# Substitutions in a nanobody designed against UPF0235 protein CL471_04805

## The starting design

The target was UPF0235 protein CL471_04805 from an Acidobacteriota bacterium, and the binder was a nanobody of 113 residues. All structures and outcomes here were predicted by computation, with no binding measured.

Target sequence: MSANDQRPEQIGVVDTPTGAMLSVHAVPRAGRSRVSGVRDGRVLVRLAAAPVDGDANRELIDLLSGILKTPQTRIRLVRGHSSRRKRLLIEGLSAAAVAQRLAGALVDRV

Starting nanobody: QVQLVESGGGLVQPGRSLRLSCAASGYDGIFEYMAWYRQAPGKQRELVASIFDEDFTDYADSVKGRFTISRDNGKNTVYLQMNSLKPEDTAVYYCNVGGRNYWGQGTQVTVSS

The predicted pose of the binder on its target:
Amino acid sequence: MSANDQRPEQIGVVDTPTGAMLSVHAVPRAGRSRVSGVRDGRVLVRLAAAPVDGDANRELIDLLSGILKTPQTRIRLVRGHSSRRKRLLIEGLSAAAVAQRLAGALVDRV
Amino acid sequence: QVQLVESGGGLVQPGRSLRLSCAASGYDGIFEYMAWYRQAPGKQRELVASIFDEDFTDYADSVKGRFTISRDNGKNTVYLQMNSLKPEDTAVYYCNVGGRNYWGQGTQVTVSS
Repeated sequence: MSANDQRPEQIGVVDTPTGAMLSVHAVPRAGRSRVSGVRDGRVLVRLAAAPVDGDANRELIDLLSGILKTPQTRIRLVRGHSSRRKRLLIEGLSAAAVAQRLAGALVDRV
Repeated sequence: QVQLVESGGGLVQPGRSLRLSCAASGYDGIFEYMAWYRQAPGKQRELVASIFDEDFTDYADSVKGRFTISRDNGKNTVYLQMNSLKPEDTAVYYCNVGGRNYWGQGTQVTVSS
């Protein structure tokens, strides 16, 4: 069924009334932090810090702030503070905008 | 095949309440994302409330404080409690489940004197 497919849902992003919800699977010890792909409806993010502590959460928010061109104060970790499976609310951006910026980051990783 | 059926709409006077329900069938799991949209005549469909998992809710400014989204995972059902209804809330209300491209037929809410 192609008429109802949405690109943001394929990469783990859906709209909310105030922005978009992003689902992330954090993987440990990848060197520098980066977005590295999509798996099972979640964006794969490589973090230098272990994904289960507060340093990883700060690292993730900083990375996304840069990729999404949005202030860190508009990126809120909603679930998964001590888990590799994390959800973040991105206030003020649509799911489509988030998906497009994440896809651009994957392409620009030269 | 997942089916979504909205119910609970109707004609009510301003200031009154309605409770909308959306039952999902044909799915063996629990949806992580459920939402309510509405579309007034001649306007674009707008997202009014969403719920992730069991506890993270988000609302459009126009309904914040008046509408409450909730869910019952045992029945695969999402609800929208609409209090203090205004004529501006008149619309067809649709539910949606995230990660899936499934929509119901909608339920009409009309708020009129």

Residues are numbered sequentially along each chain, without an antibody numbering scheme.

The nanobody sat against several target strands and the loop from T16 to G19, mostly through CDR2. Its F52 packed on target V14, T16 and M21, and its F56 on target M21, V78 and L89. Binder D58 hydrogen-bonded to target T16 and T18, while framework L47 lay against target D15, T16 and P17.

In CDR1, Y33 rested on target V14 and hydrogen-bonded to the backbone of target D15. Binder E32 formed a salt bridge with target R87, and binder D53 with target R79 and R87.

## E32D

Shortening this CDR1 acid gave a better predicted binder. Both glutamate and aspartate formed a salt bridge with target R87, so the contacts did not explain the gain, though a shorter side chain may lose less freedom on pairing. E32D entered the working design.

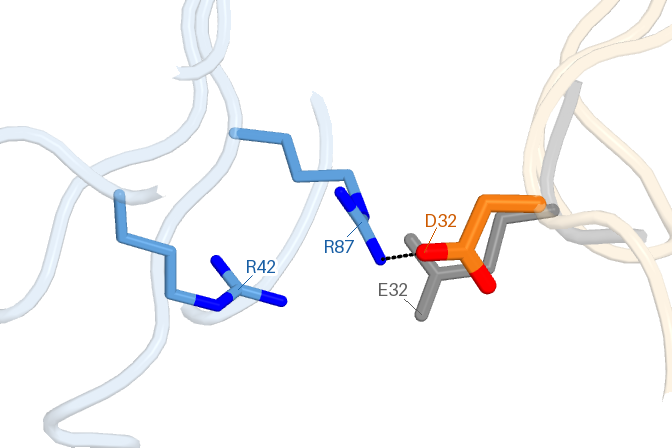
E32D near target R42 and R87, with the old side chain gray, the new one orange and target residues blue. In every panel, a dashed line is a polar contact in that particular model; the description keeps to bonds found in a majority of the models.

## D58N

Predicted binding was far weaker with asparagine at this CDR2 position. D58 had packed along the target's T16–T18 loop, hydrogen-bonding to both threonines and to the T18 backbone, but the variant had no reliable pose. Asparagine keeps the size while replacing an acceptor oxygen with a donor, which suggested that the loop needed the full carboxylate. D58 stayed.

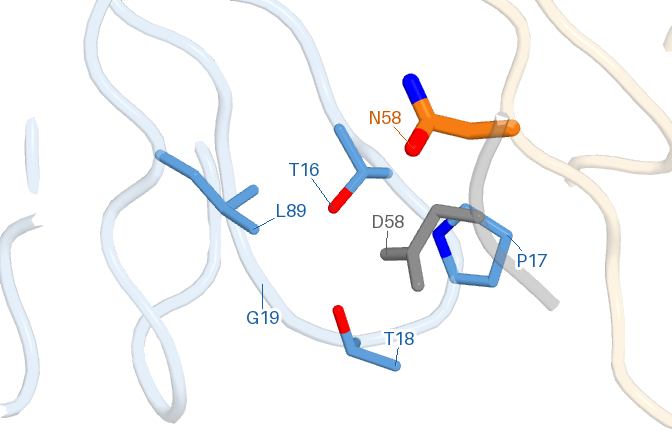
D58N beside target T16, P17 and T18.

## D55E

The calculation strongly disfavored D55E in CDR2. In the working design, D55 made a salt bridge with target R79, whereas the variant could not be placed with confidence. Since the charge was unchanged, the extra length may have been the problem, and aspartate was retained.

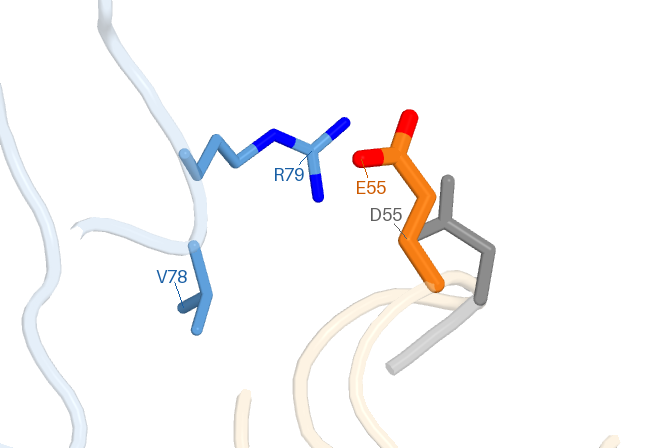
D55E near target V78 and R79, with the variant laid onto the earlier pose.

## F52Y

Adding a hydroxyl to this CDR2 ring made predicted affinity fall sharply. F52 had packed on target V14 and M21, and no dependable pose emerged with tyrosine. That greasy patch may have offered the hydroxyl neither room nor a partner. The substitution was dropped.

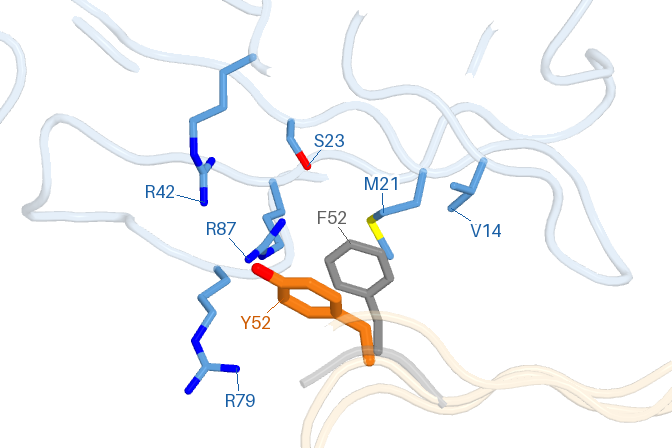
F52Y near target V14 and M21, with the variant superposed on the earlier pose.

## S50D

S50D, also in CDR2, produced a much poorer predicted binder. Serine had only grazed target T16 and P17, and with aspartate the placement became uncertain. A charge there would probably have had to shed water without finding an opposite charge. The working design was unchanged.

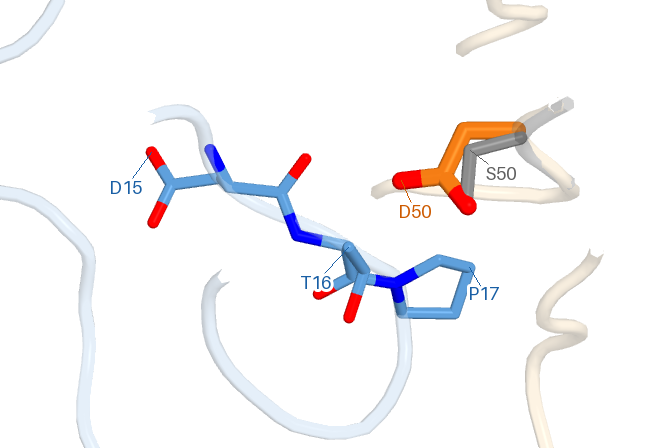
S50D by target D15, T16 and P17, with the variant laid onto the earlier pose.

## G99A

Alanine at this CDR3 position was heavily disfavored by the calculation. G99 had made only glancing contact with target E9 and V14, yet the variant had no trustworthy pose. The contacts explained little, although the loop may have needed a backbone shape that glycine allows. G99 was kept.

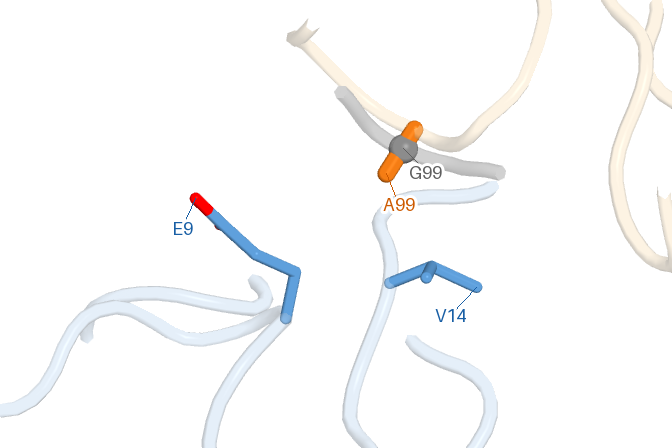
G99A near target E9 and V14.

## G98D

Predicted binding was about the same with G98D in CDR3. Like the glycine, aspartate merely brushed target E9 and V14, apparently leaving its charge with little to do. It was not carried forward.

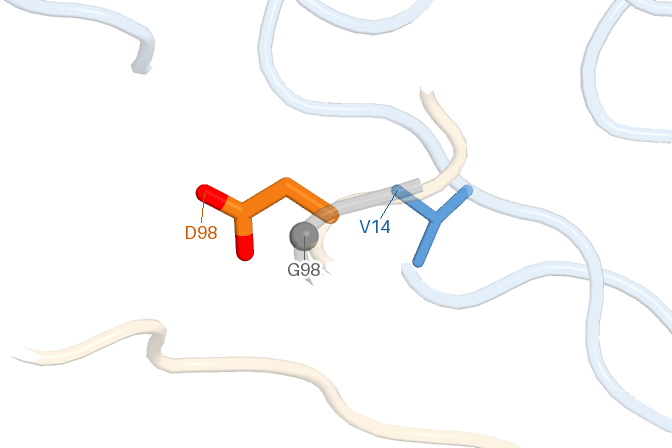
G98D near target V14.

## D32K

Reversing this CDR1 charge weakened predicted binding greatly. D32 had paired with target R87, and the lysine variant lacked a credible pose. Lysine would remove that salt bridge and face a like charge, consistent with both acids having suited the position. D32 remained.

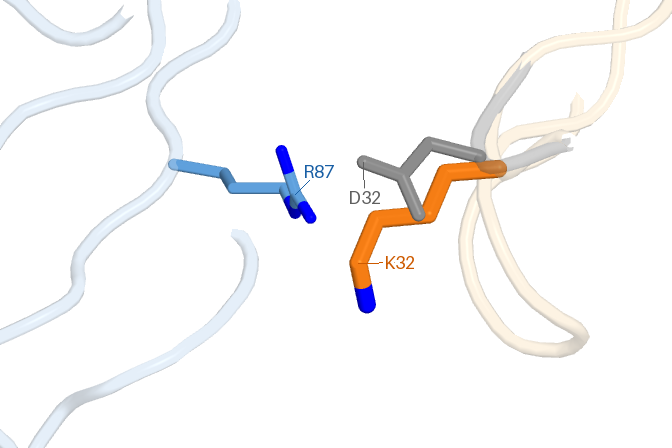
D32K and target R87, with the variant overlaid on the earlier pose.

## D58Y

Predicted affinity dropped steeply with D58Y in CDR2. The aspartate's hydrogen bonds to target T16 and T18 gave way to an uncertain pose. Together with D58N, this suggested that the loop needed a compact, charged acceptor, for which neither an amide nor a phenol could stand in. D58 was again retained.

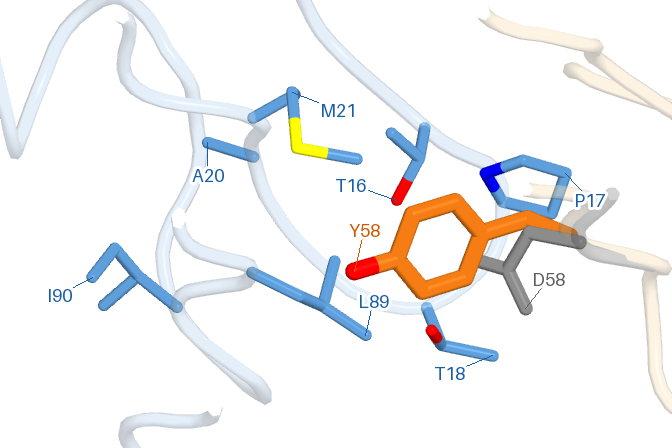
D58Y against target T16, P17 and T18, with the variant laid onto the earlier pose.

## D53T

This CDR2 variant was a poorer predicted binder. D53 had packed and formed salt bridges with target R79 and R87, while threonine made no lasting contact. Binder E54 gained packing on target R79, but binder D55 lost its bridge to it. Weaker charge pairing was the likely cost, and D53 stayed.

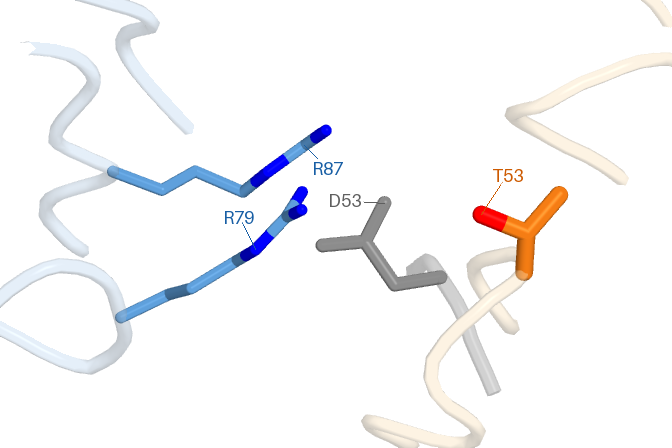
D53T near target R79 and R87.

## E54H

The calculation disfavored E54H in CDR2 by a wide margin. E54 had formed a salt bridge with target R79; histidine made no persistent contact, and the nanobody adopted a different pose. The acid may therefore have helped to orient the binder, and it was kept.

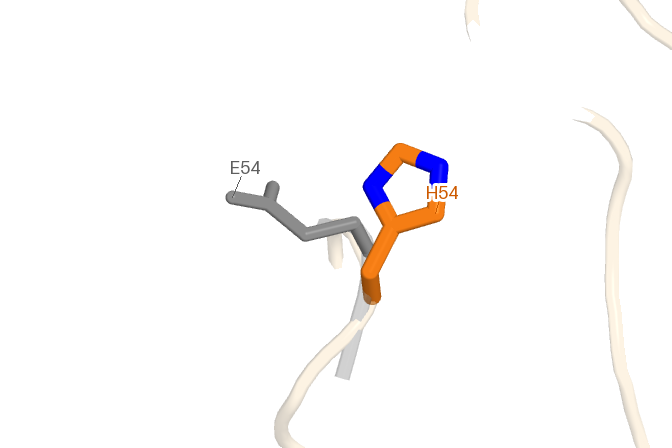
E54H, with the old binder laid onto the new pose and no target residue close enough to be drawn.

## F56I

Predicted binding was stronger with isoleucine at this CDR2 position. Phenylalanine had packed on target M21 and V78, whereas isoleucine packed on V78 and R79. The smaller, branched side chain may have fitted better against that strand, including the aliphatic stem of the arginine. F56I joined the working design.

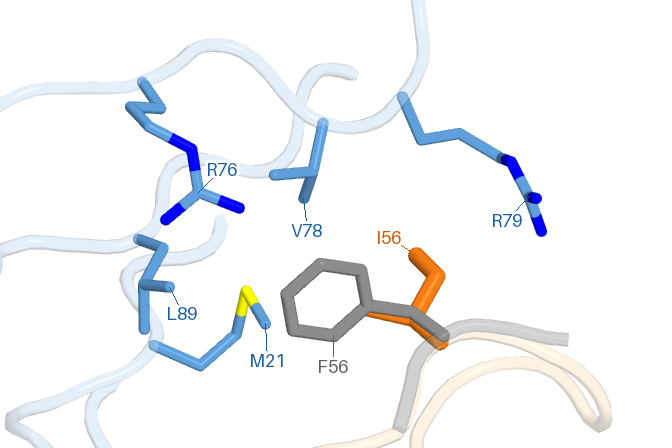
F56I among target M21, V78, R79 and L89.

## G98R

G98R in CDR3 left predicted affinity essentially level. Where glycine had skimmed target E9 and V14, arginine packed on V14 but brought its positive charge close to target R87. Binder Y33 also lost packing on target D15, and binder D53 on target R87. Gains and losses may have cancelled, and glycine remained.

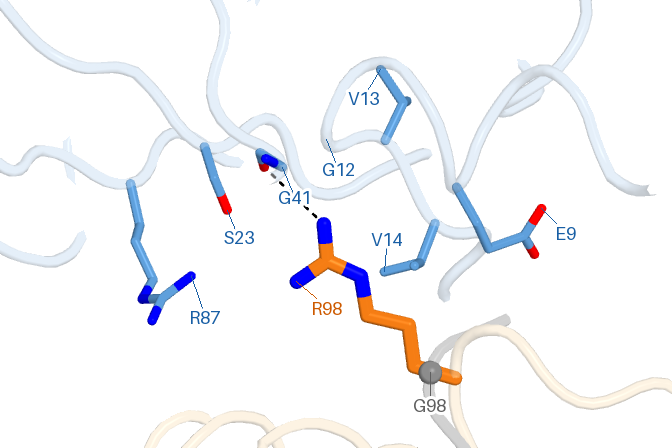
G98R near target E9, V14 and R87.

## S50I

The calculation favored S50I in CDR2. Isoleucine packed on target T16 and P17, which serine had hardly reached, plausibly filling a gap with nonpolar surface.

The surrounding contacts shifted too. Binder F52 gained packing on target T16, and binder E54 gained packing and a backbone hydrogen bond with target R79. Binder Y33 lost its hydrogen bond and packing with target D15, and binder D53 lost its bridge to target R79. S50I was carried forward.

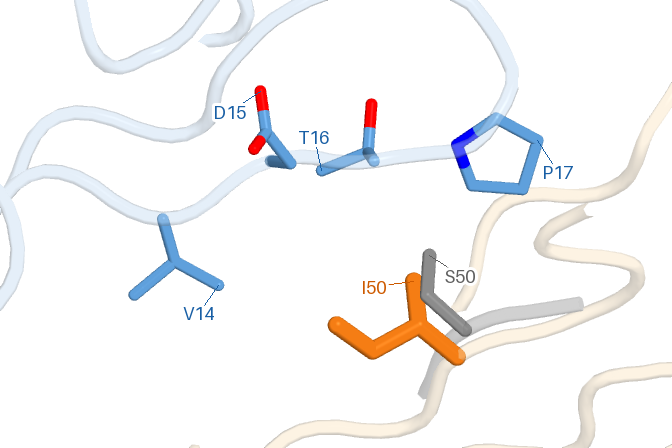
S50I beside target T16 and P17.

## F52L

Leucine at this CDR2 position made a far poorer predicted binder. F52 had by then spanned target V14, T16, M21 and R87, but leucine reached only R87. A new salt bridge from binder E54 to target R79 did not compensate. Taken with F52Y, this pointed to a site needing a broad ring with no polar tip, and F52 stayed.

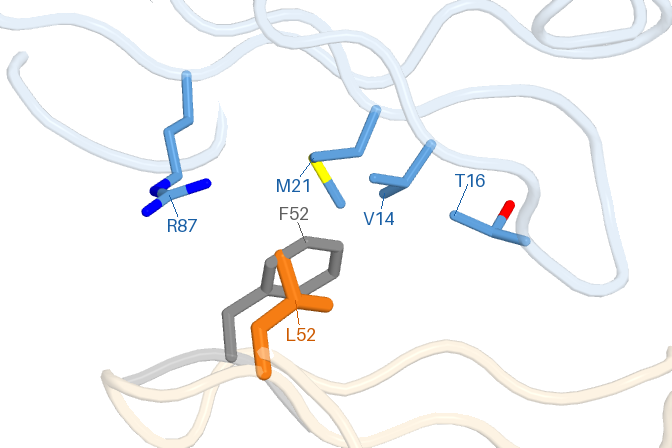
F52L among target V14, T16, M21 and R87.

## I56Y

Predicted affinity fell a long way with I56Y in CDR2. Isoleucine had packed on target V78, R79 and R87, while tyrosine lay on M21 and V78, as phenylalanine once had. Binder E54 also lost its backbone hydrogen bond with target R79. A ring here seemed to hinder close approach to that strand, so I56 was retained.

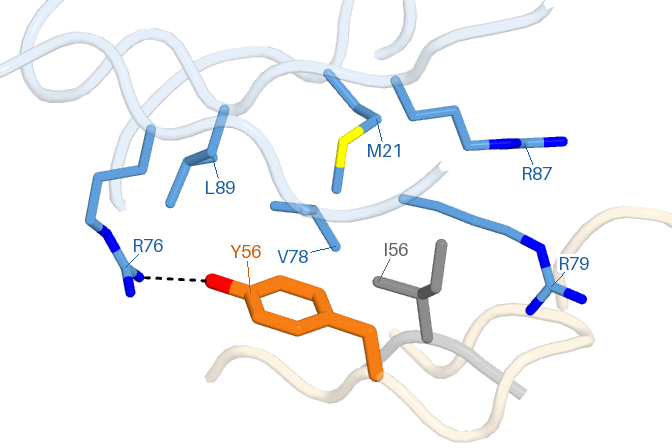
I56Y near target M21, V78, R79 and R87.

## Y33W

Enlarging this CDR1 ring made no appreciable difference to predicted binding. Tyrosine and tryptophan both packed on target V14, and the bigger ring found no new partner. The working design kept Y33.

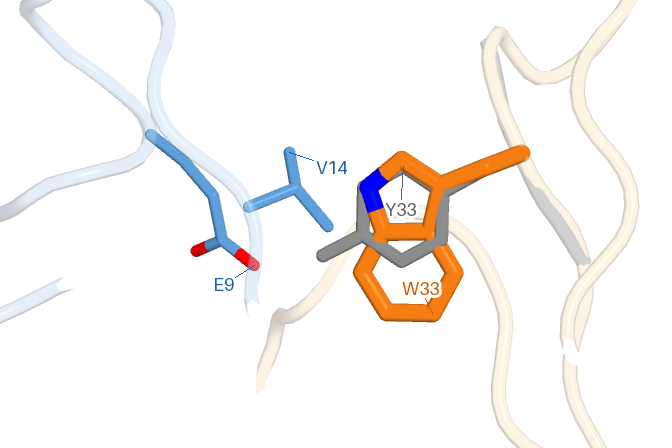
Y33W near target E9 and V14.

## I50L

Predicted binding became much weaker with I50L in CDR2. Isoleucine had covered target T16 and P17, but leucine packed only on T16. Binder D53 and D55 gained salt bridges with target R79. However, binder D32 lost its bridge to target R87, F52 its packing on target T16, and E54 its backbone hydrogen bond with target R79.

Because the side chains are isomers, branching close to the backbone probably mattered as well as hydrophobicity. I50 stayed.

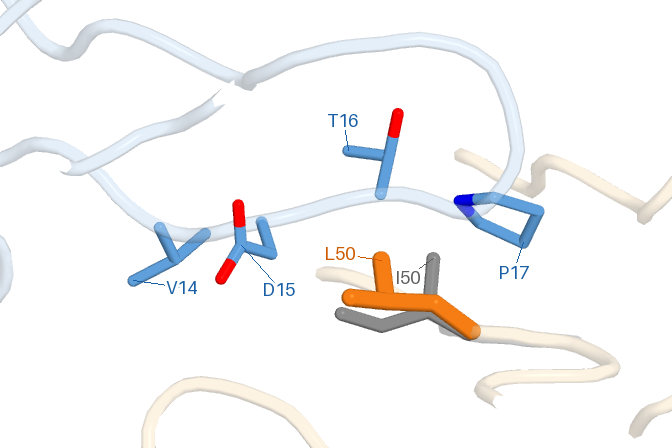
I50L beside target T16 and P17.

## The final design

The best design carried E32D, S50I and F56I. It was a far better predicted binder than the start, and its interface was modelled with confidence.

Final nanobody: QVQLVESGGGLVQPGRSLRLSCAASGYDGIFDYMAWYRQAPGKQRELVAIIFDEDITDYADSVKGRFTISRDNGKNTVYLQMNSLKPEDTAVYYCNVGGRNYWGQGTQVTVSS

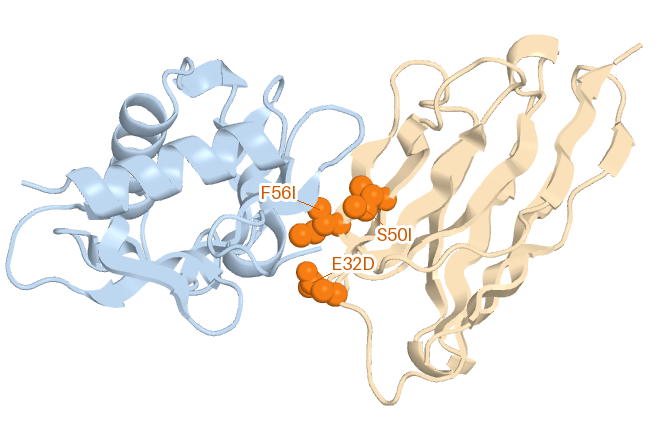
The final complex, with the target pale blue, the binder pale orange and side chains that differ from the start as orange spheres.

## What this target wants from a binder

The predictions favored close nonpolar packing flanked by acids, mostly in CDR2. Binder position 52 needed phenylalanine over target V14, T16, M21 and R87. Isoleucine was preferred at position 50, against target T16 and P17, and at 56, against target V78, R79 and R87. Binder L47, never varied, covered target D15 to P17, and either tyrosine or tryptophan served at position 33 on target V14.

Binder position 58 needed aspartate to hydrogen-bond with target T16 and T18. Near the target's arginines, the calculation favored D32 and E54, both finally paired with R87. Binder D53 and D55 were also preferred to the replacements tried, although neither appeared among the final contacts.

The predictions argued against neutralizing or reversing these acids, lengthening D55, or replacing G99 with alanine. They also disfavored aspartate or leucine at position 50, tyrosine or leucine at 52, and aromatic rings at 56. Position 98 tolerated either charge without predicted benefit.